A minibinder on the strand edge of a DUF4402 protein

The surface covered by the binder was a long stretch of beta strands, with their adjoining loops, on a DUF4402 domain-containing protein from Abyssibacter. The 70-residue binder laid a strand between two target segments, pairing with their backbones, and rested a helix on the neighbouring sheet face. No experimental measurements entered this study: all structures and effects on binding were computational predictions.

Target sequence: MSVLGLSATGAFAASQGNPGDTSSGSTTVTASVPPLIRIFNLADINLGTYNPSDNDNSNEGLSGSTDVCVLMNNSTTYNVIVSSNTAAFQLDSATASDSIAFTAEFNGSPLTYNTALAGNTPDSASSLAVSNCDSGDADELVITIDETVLEDALAANDYTATLTLLVAED

Starting binder sequence: SMLNKPFALGVALVRPPGEDPKEVVVMDDALTEHTRQLLKEHGFKPESIEKALKELAPNVKAAAEAAAKQ

A model of the two together, with the target as the first chain:
Amino acid sequence: MSVLGLSATGAFAASQGNPGDTSSGSTTVTASVPPLIRIFNLADINLGTYNPSDNDNSNEGLSGSTDVCVLMNNSTTYNVIVSSNTAAFQLDSATASDSIAFTAEFNGSPLTYNTALAGNTPDSASSLAVSNCDSGDADELVITIDETVLEDALAANDYTATLTLLVAED
Amino acid sequence: SMLNKPFALGVALVRPPGEDPKEVVVMDDALTEHTRQLLKEHGFKPESIEKALKELAPNVKAAAEAAAKQ
């Protein structure tokens, strides 16, 4: 039977050294690092003012973006869910009692309101301690309002939405 | 279990330029409740939800206060 003092002893318990010219003992040290995810570098997204009189024959709406950094300490992908304090991807104006729809993209992939977009690669998979979101490697959330939506919008200067971004390990 | 997967929250305000309000992004009660419901719908544990909301609120205020200063 038993593995006489050789194989399993060190795996489950400390082993003690014997007296001699040399003496060897062992111990097992364990620690645990849970998987974690971090998002930062979000900024306000400014869309600009719609001015139809300066159009140059192209259908250009309004667009704005913020860089986003997502860090993980686990070599895997994450999903992102974008939602808002509005009923859909739309900006609401209290003064006009009206809403204007927008579309959203994350790293060039279209988002659907309150729906996960999976398979995103974090900006780092080995450290949560990065304090800078280098612009060349940052993820980007882009908000776009098509010109046809703007053409039908009631005048107001308070169209707004607050977005909530949820990132979670896949 | 899915309920133990790590997650994080961020908030961003969408507004037109030419308006430079002193208003800052704040986790008011309505946004907080909306976010709580979002996390519940996606299966996260109540303890994890409340921790994330608590951690998010100070970060949002700090960023808003920094942005409000010149």
């Amino acid at each position: 039977m038993s593995v006489l003092g050789l194989s399993a002893t060190g795996a489950f318990a400390a082993s003690q050294g014997n007296p001699g010219d040399t003496s060897s003992g062992s111990t097992t040290v364990t620690a645990s690092v849970p998987p974690l995810i971090r998002i930062f570098n979000l900024a306000d997204i400014n869309l600009g003012t719609y001015n139809p009189s300066d159009n140059d024959n192209s259908n250009e709406g309004l667009s704005g973006s913020t860089d986003v950094c997502v860090l993980m300490n686990n070599s895997t992908t994450y999903n992102v869910i974008v939602s808002s304090n509005t009923a859909a991807f739309q900006l609401d104006s209290a003064t006009a009692s009206d809403s204007i729809a927008f579309t959203a993209e994350f790293n060039g992939s279209p988002l659907t309101y309150n729906t996960a977009l999976a398979g995103n690669t974090p900006d780092s998979a080995s450290s949560l301690a990065v304090s800078n979101c280098d612009s060349g490697d940052a993820d980007e959330l882009v908000i776009t309002i098509d010109e046809t939506v703007l053409e039908d919008a009631l005048a107001a200067n308070d169209y707004t939405a607050t977005l909530t971004l949820l990132v979670a390990e896949d | 279990s899915m309920l133990n997967k790590p997650f994080a929250l961020g908030v961003a305000l969408v507004r037109p330029p030419g308006e430079d309000p002193k208003e800052v992004v704040v986790m008011d009660d309505a946004l907080t409740e909306h976010t709580r419901q979002l996390l519940k719908e996606h299966g996260f544990k109540p303890e994890s939800i409340e921790k994330a909301l608590k951690e998010l609120a100070p970060n949002v205020k700090a960023a808003a206060e920094a942005a409000a200063k010149q």

Each candidate carried two binder mutations and was compared with the template, the best design up to that point. The starting binder was the first template.

The first candidate was F7Y/L39V. F7, on the binder's strand, lay against target L166 and A168, and L39, on its helix, also met target L166. The pair was predicted to be severely damaging, and the complex could not be modelled reliably. An added hydroxyl and a shorter side chain may have disturbed the nonpolar cover over target L166.

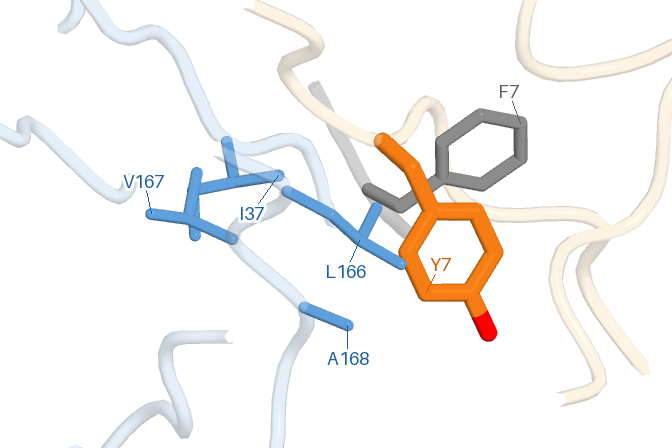
F7Y overlaid on the template's pose near target L166 and A168, with the old side chain gray, the new one orange and target residues blue, as in all close-ups. In every panel, a dashed line is a polar contact in that particular model; the discussion ignores those that don't recur across predictions.

P17W/H42W replaced a loop proline touching target G48 and a helix histidine touching target I81. Computed binding went down. W17 moved to target N157 and Y159, while W42 spread over target N79, I81, A116, L166 and A168. The wider contact did not explain the loss, though accommodating two large rings may have carried a cost.

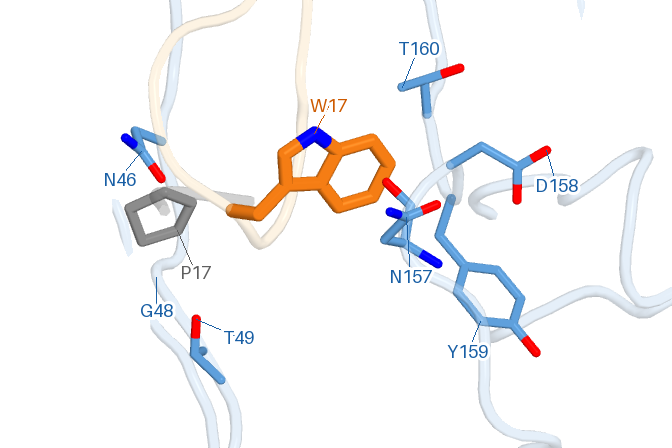
P17W with target G48, N157 and Y159.

In P6V/F44W, both positions lay in loops. P6 sat against target P35, L36 and I37 and made a backbone hydrogen bond with target E169; F44 only grazed target L166 and A168. The candidate was predicted to bind far more weakly, and its placement was uncertain. Losing proline's rigidity at the entrance to the strand was one possible cause.

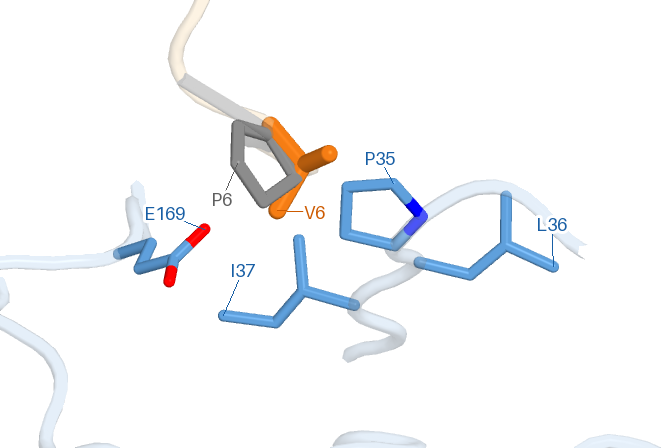
P6V with target P35, L36, I37 and E169.

P17A/E41K removed the proline beside target G48 and reversed the charge of a helix residue hydrogen-bonded to target N114. Both were predicted to be tolerated. A17 still touched target G48, and K41 leaned on target N114 without the hydrogen bond, suggesting that this bond contributed little.

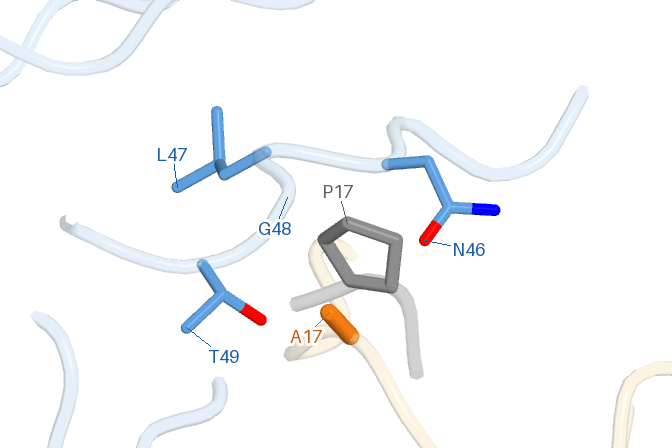
P17A with target N46, L47, G48 and T49.

K5R/A8I altered a loop lysine at the fringe of target E169 and D170, and a strand alanine that met target I37 and R38 while pairing with the backbone of target V167. The change was computed to be strongly unfavorable, leaving no dependable model. Since arginine preserved the charge, crowding by the branched isoleucine was a plausible, unproven explanation.

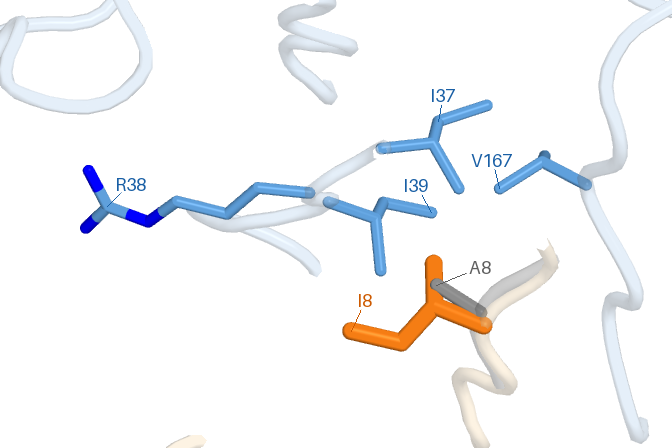
A8I with target I37, R38, I39 and V167.

Both mutations of H34D/L38I fell on the helix. H34 hydrogen-bonded to target S83 and the backbone of target S84, while L38 only skimmed target I81, S83, N114 and T164. Computed binding dropped steeply, with no well-defined arrangement of the chains. Aspartate may have been too short to replace histidine's bonds, and isoleucine, branched near the backbone, generally suits helices less well than leucine.

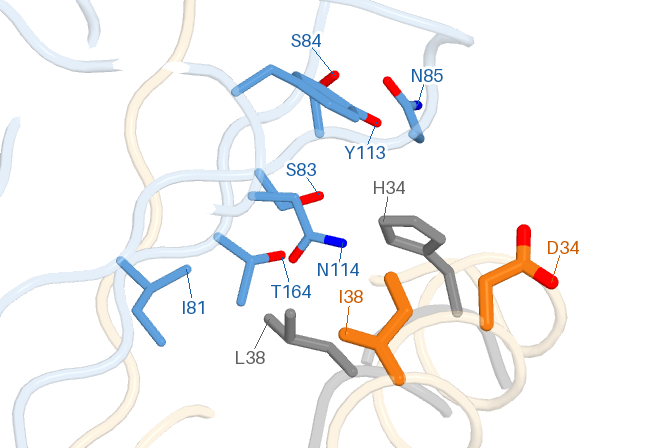
H34D/L38I overlaid on the template's pose near target I81, S83, S84 and T164.

L31I/L39R changed two helix leucines, the first resting on target N85 and T162, the second on target L166. Much weaker binding was predicted, and the binder's position was unresolved. A charge beside target L166 could have spoiled a nonpolar contact, though L31I may have contributed.

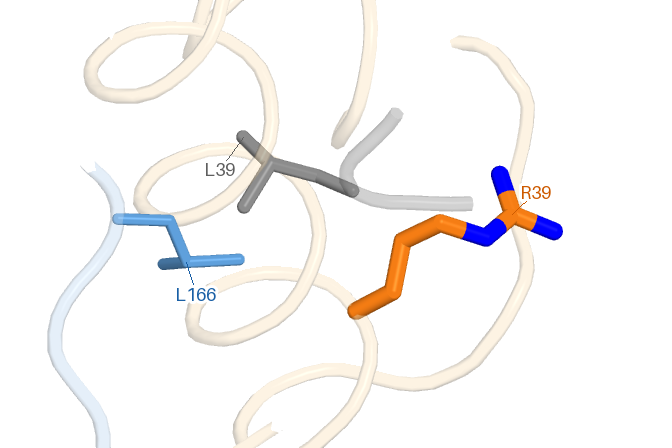
L39R overlaid on the template's pose beside target L166.

P6Y/R15Y exchanged the proline against target P35, L36, I37 and E169, and a strand arginine whose backbone paired with target I45. This was computed to be unfavorable. Y15 added contacts with target D44 and N46 and a backbone bond to target L47. Y6, however, shifted toward target P34 and lost both I37 and the bond to E169, which may have outweighed those gains.

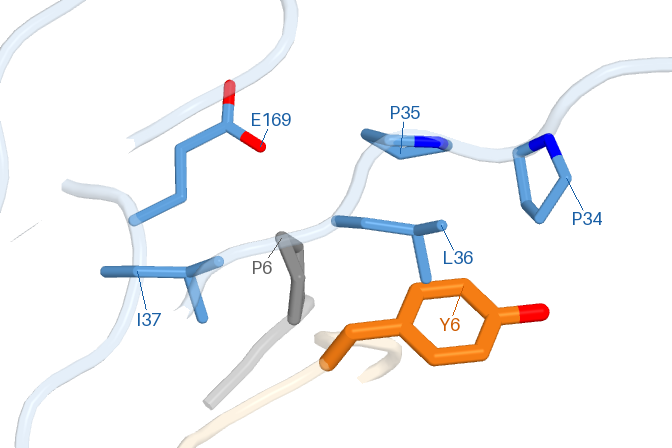
P6Y with target P34, P35, L36, I37 and E169.

P6V/A8F changed that same proline together with the alanine next to target I37 and R38. The candidate was predicted to bind more weakly, and no trustworthy complex emerged. Either the missing proline or the bulky phenyl ring could have unsettled this end of the strand.

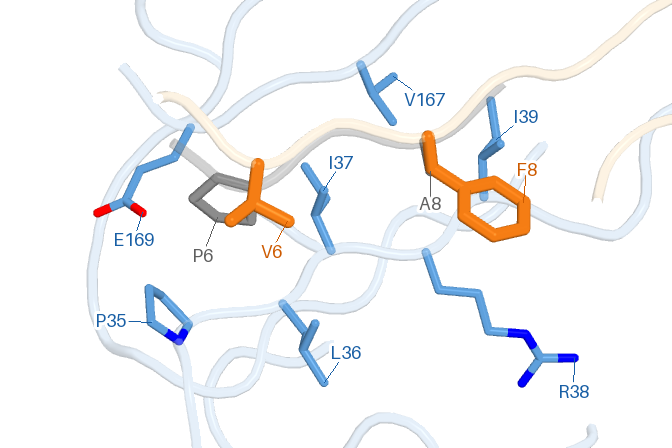
P6V/A8F with target P35, I37, R38, V167 and E169.

K5R/L39K involved the lysine loosely adjoining target E169 and D170 and the leucine on target L166. It was predicted to be highly damaging, again without a reliable placement. As with L39R, a charge in place of a nonpolar contact was a likely cause, although K5R had also appeared in an earlier large loss.

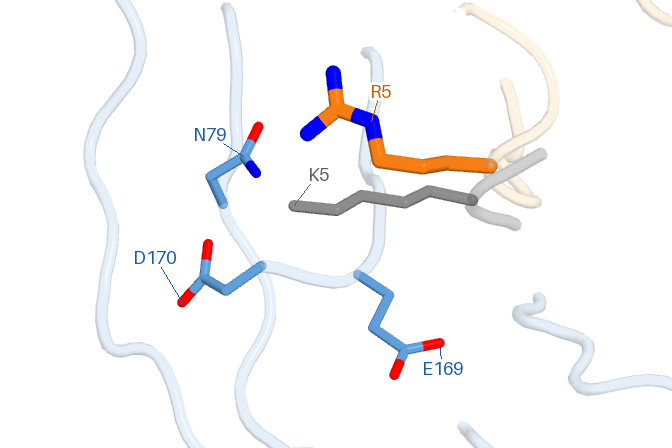
K5R with target N79, E169 and D170.

L13H/R15K changed two strand residues whose backbones bonded to target I45; L13 also touched target D44. Computed binding was essentially unchanged. Both backbone bonds survived, H13 hydrogen-bonded to target T160 and T162, and K15 met target D44. The backbone appeared to matter more here than the side chains.

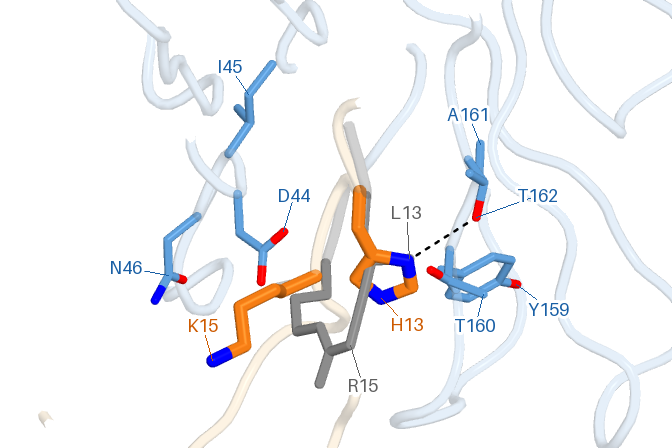
L13H/R15K with target D44, I45, T160 and T162.

F7L/L13V trimmed the strand side chains that lay on target L166 and A168 and on target D44, respectively. The substitutions were predicted to be tolerated. L7 kept both contacts, so an aromatic ring seemed unnecessary. V13 lost target D44 but retained its backbone bond to target I45.

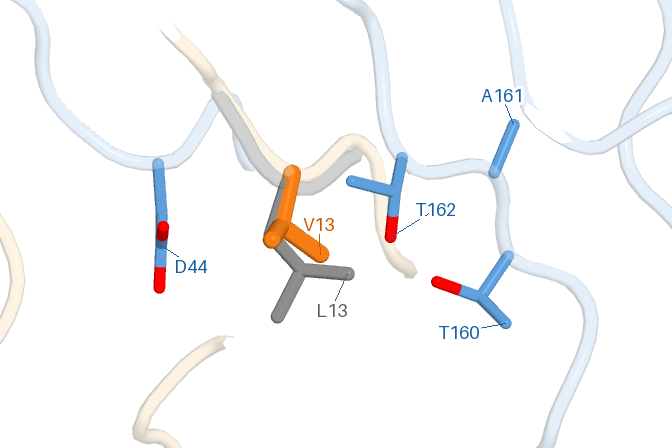
L13V with target D44, T160, A161 and T162.

In A12G/F44D, the strand alanine paired with the backbone of target L163, and the loop phenylalanine lay at the margin of target L166 and A168. Computed binding fell sharply, and the binding geometry was undetermined. Glycine may have loosened the strand, or aspartate may have been ill suited to its nonpolar surroundings.

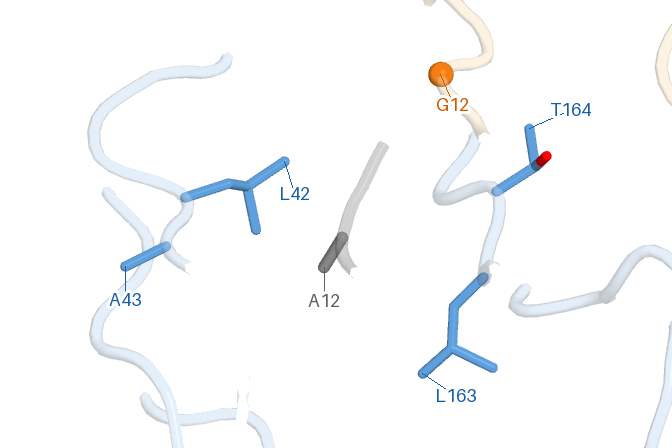
A12G overlaid on the template's pose near target L42, A43 and L163.

P16A/L38M replaced two residues with only glancing contacts: P16, at the end of the strand, with target N157 and Y159, and L38, on the helix, with target I81, S83, N114 and T164. The candidate was predicted to bind far more tightly and became the template. A16 touched target L47 and formed a backbone hydrogen bond with target Y159, plausibly using the amide hydrogen that proline lacks. M38 settled across target I81, V82, S83, T164 and L166, as a flexible, unbranched side chain can. Both changes looked useful, but their shares could not be separated.

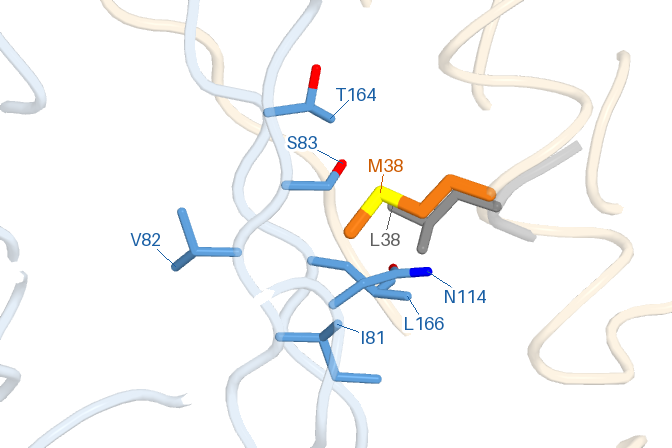
L38M with target I81, V82, S83, T164 and L166.

On this template, A8L/A16R enlarged two strand alanines. A8 met target I37, R38 and I39, and A16 met target L47 and bonded to target Y159. The result was computed to be unfavorable. L8 lost target I37, while R16 lay against target Y159 without the backbone bond or the L47 contact. Both sites may have fitted a methyl group better.

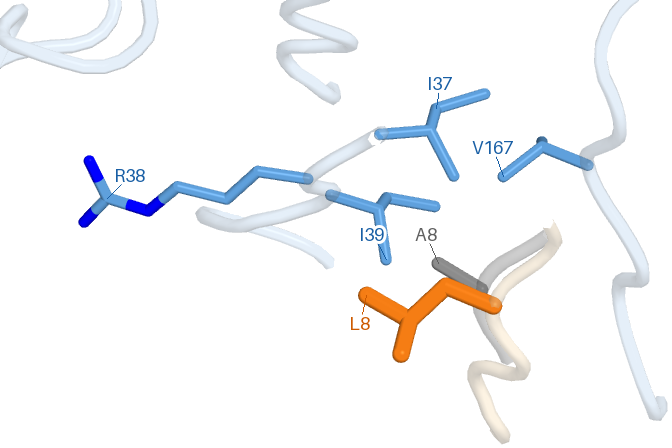
A8L with target I37, R38, I39 and V167.

A8L/A16K changed the same alanines, beside target I37 and L47 respectively. It was predicted to bind more weakly. K16 preserved the backbone bond to target Y159, so loss of that bond could not explain both results. The two candidates shared the missing I37 and L47 contacts, either of which might have been responsible.

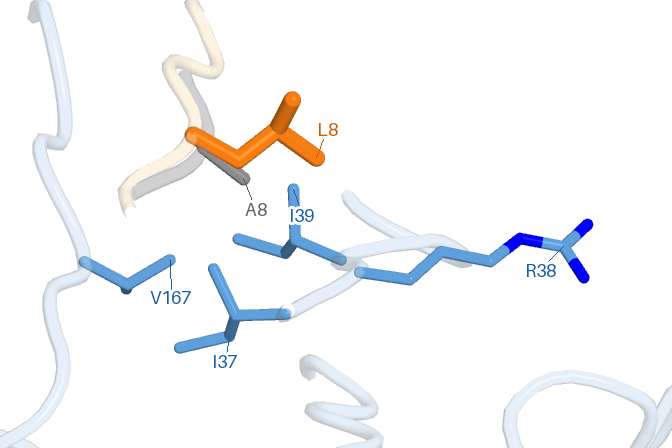
A8L, from the A16K-containing candidate, with target I37, R38, I39 and V167.

V14R/L39V replaced a strand valine nestled among target I45, L47, L91, I143 and L163, and the helix leucine on target L166. Computed binding went down. R14 hydrogen-bonded to target I45, T160 and A161 but gave up the hydrophobic cluster, and V39 had no persistent contact with the target. Polar bonds apparently did not compensate for the lost nonpolar packing.

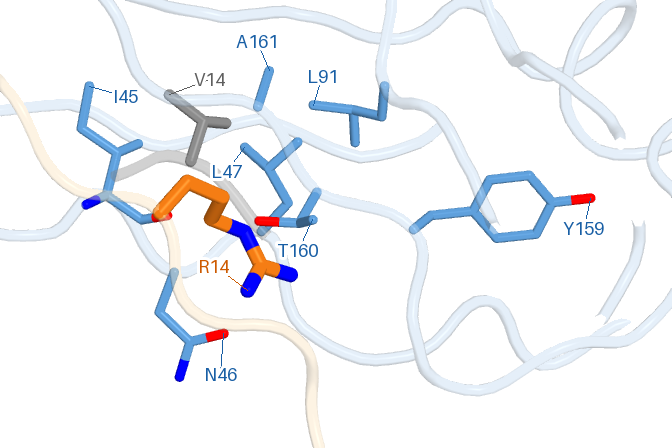
V14R with target I45, L47, L91, T160 and A161.

A12I/P17G changed the alanine held by a backbone bond to target L163 and the loop proline, which by then touched target T49 and N157. The pair was predicted to be advantageous and became the template. I12 kept the bond and reached target L42, I45, L163 and L165, while G17 gained a backbone bond with target G48. Filling a hydrophobic pocket with a strand-favoring residue and extending the backbone pairing could each have helped.

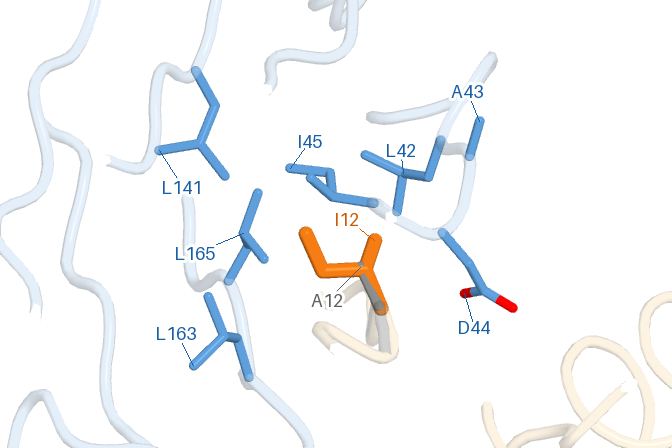
A12I with target L42, I45, L163 and L165.

F7L/R15S shortened the phenylalanine on target L166 and A168, and the arginine that touched target N46 and paired with target I45 and L47. Computed binding stayed about level, and the template was retained. L7 again kept its contacts, and S15 lost target N46 but held both backbone bonds, suggesting that the long side chain was dispensable.

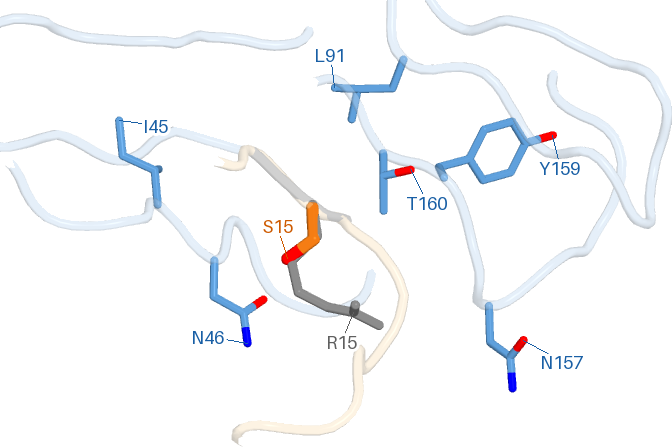
R15S with target I45, N46 and T160.

The best design overall carried A12I/P16A/P17G/L38M. It was predicted to bind far more tightly than the starting binder, with a confidently modelled interface.

Final binder sequence: SMLNKPFALGVILVRAGGEDPKEVVVMDDALTEHTRQMLKEHGFKPESIEKALKELAPNVKAAAEAAAKQ

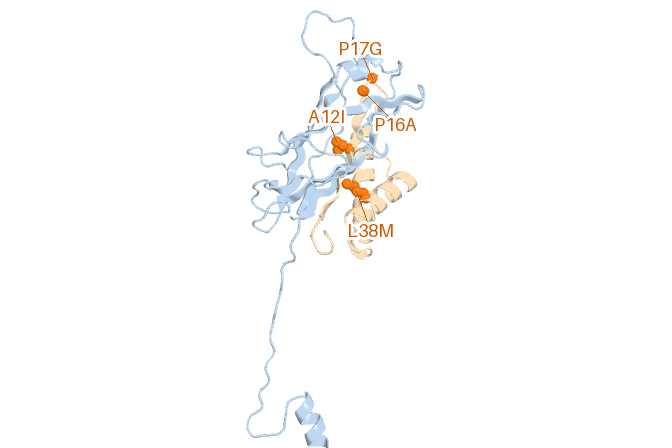
The whole final complex, with the target pale blue, the binder pale orange and the side chains that differ from the start as orange spheres.

The predictions favored a binder strand hydrogen-bonded along target A161 to E169 on one side and target I45 to G48 on the other, with a further bond to target Y159. Isoleucine at binder position 12 and valine at 14 suited the hydrophobic groove around target I45 and L163. Alanine at 16 and glycine at 17 allowed backbone pairing where prolines had stood. The strand's other end fared best with P6 and the small A8, and with phenylalanine or leucine at 7. Positions 13 and 15 accepted varied side chains.

On the binder's helix, the predictions favored methionine at 38 across the sheet face, leucine at 39 on target L166, and retention of H34 beside target S83 and S84. They argued against bulk at binder position 8, long basic residues at 16, glycine at 12, charge at 14 or 39, and replacement of P6 or F44. Because mutations always came in pairs, these preferences remained inferences about individual positions.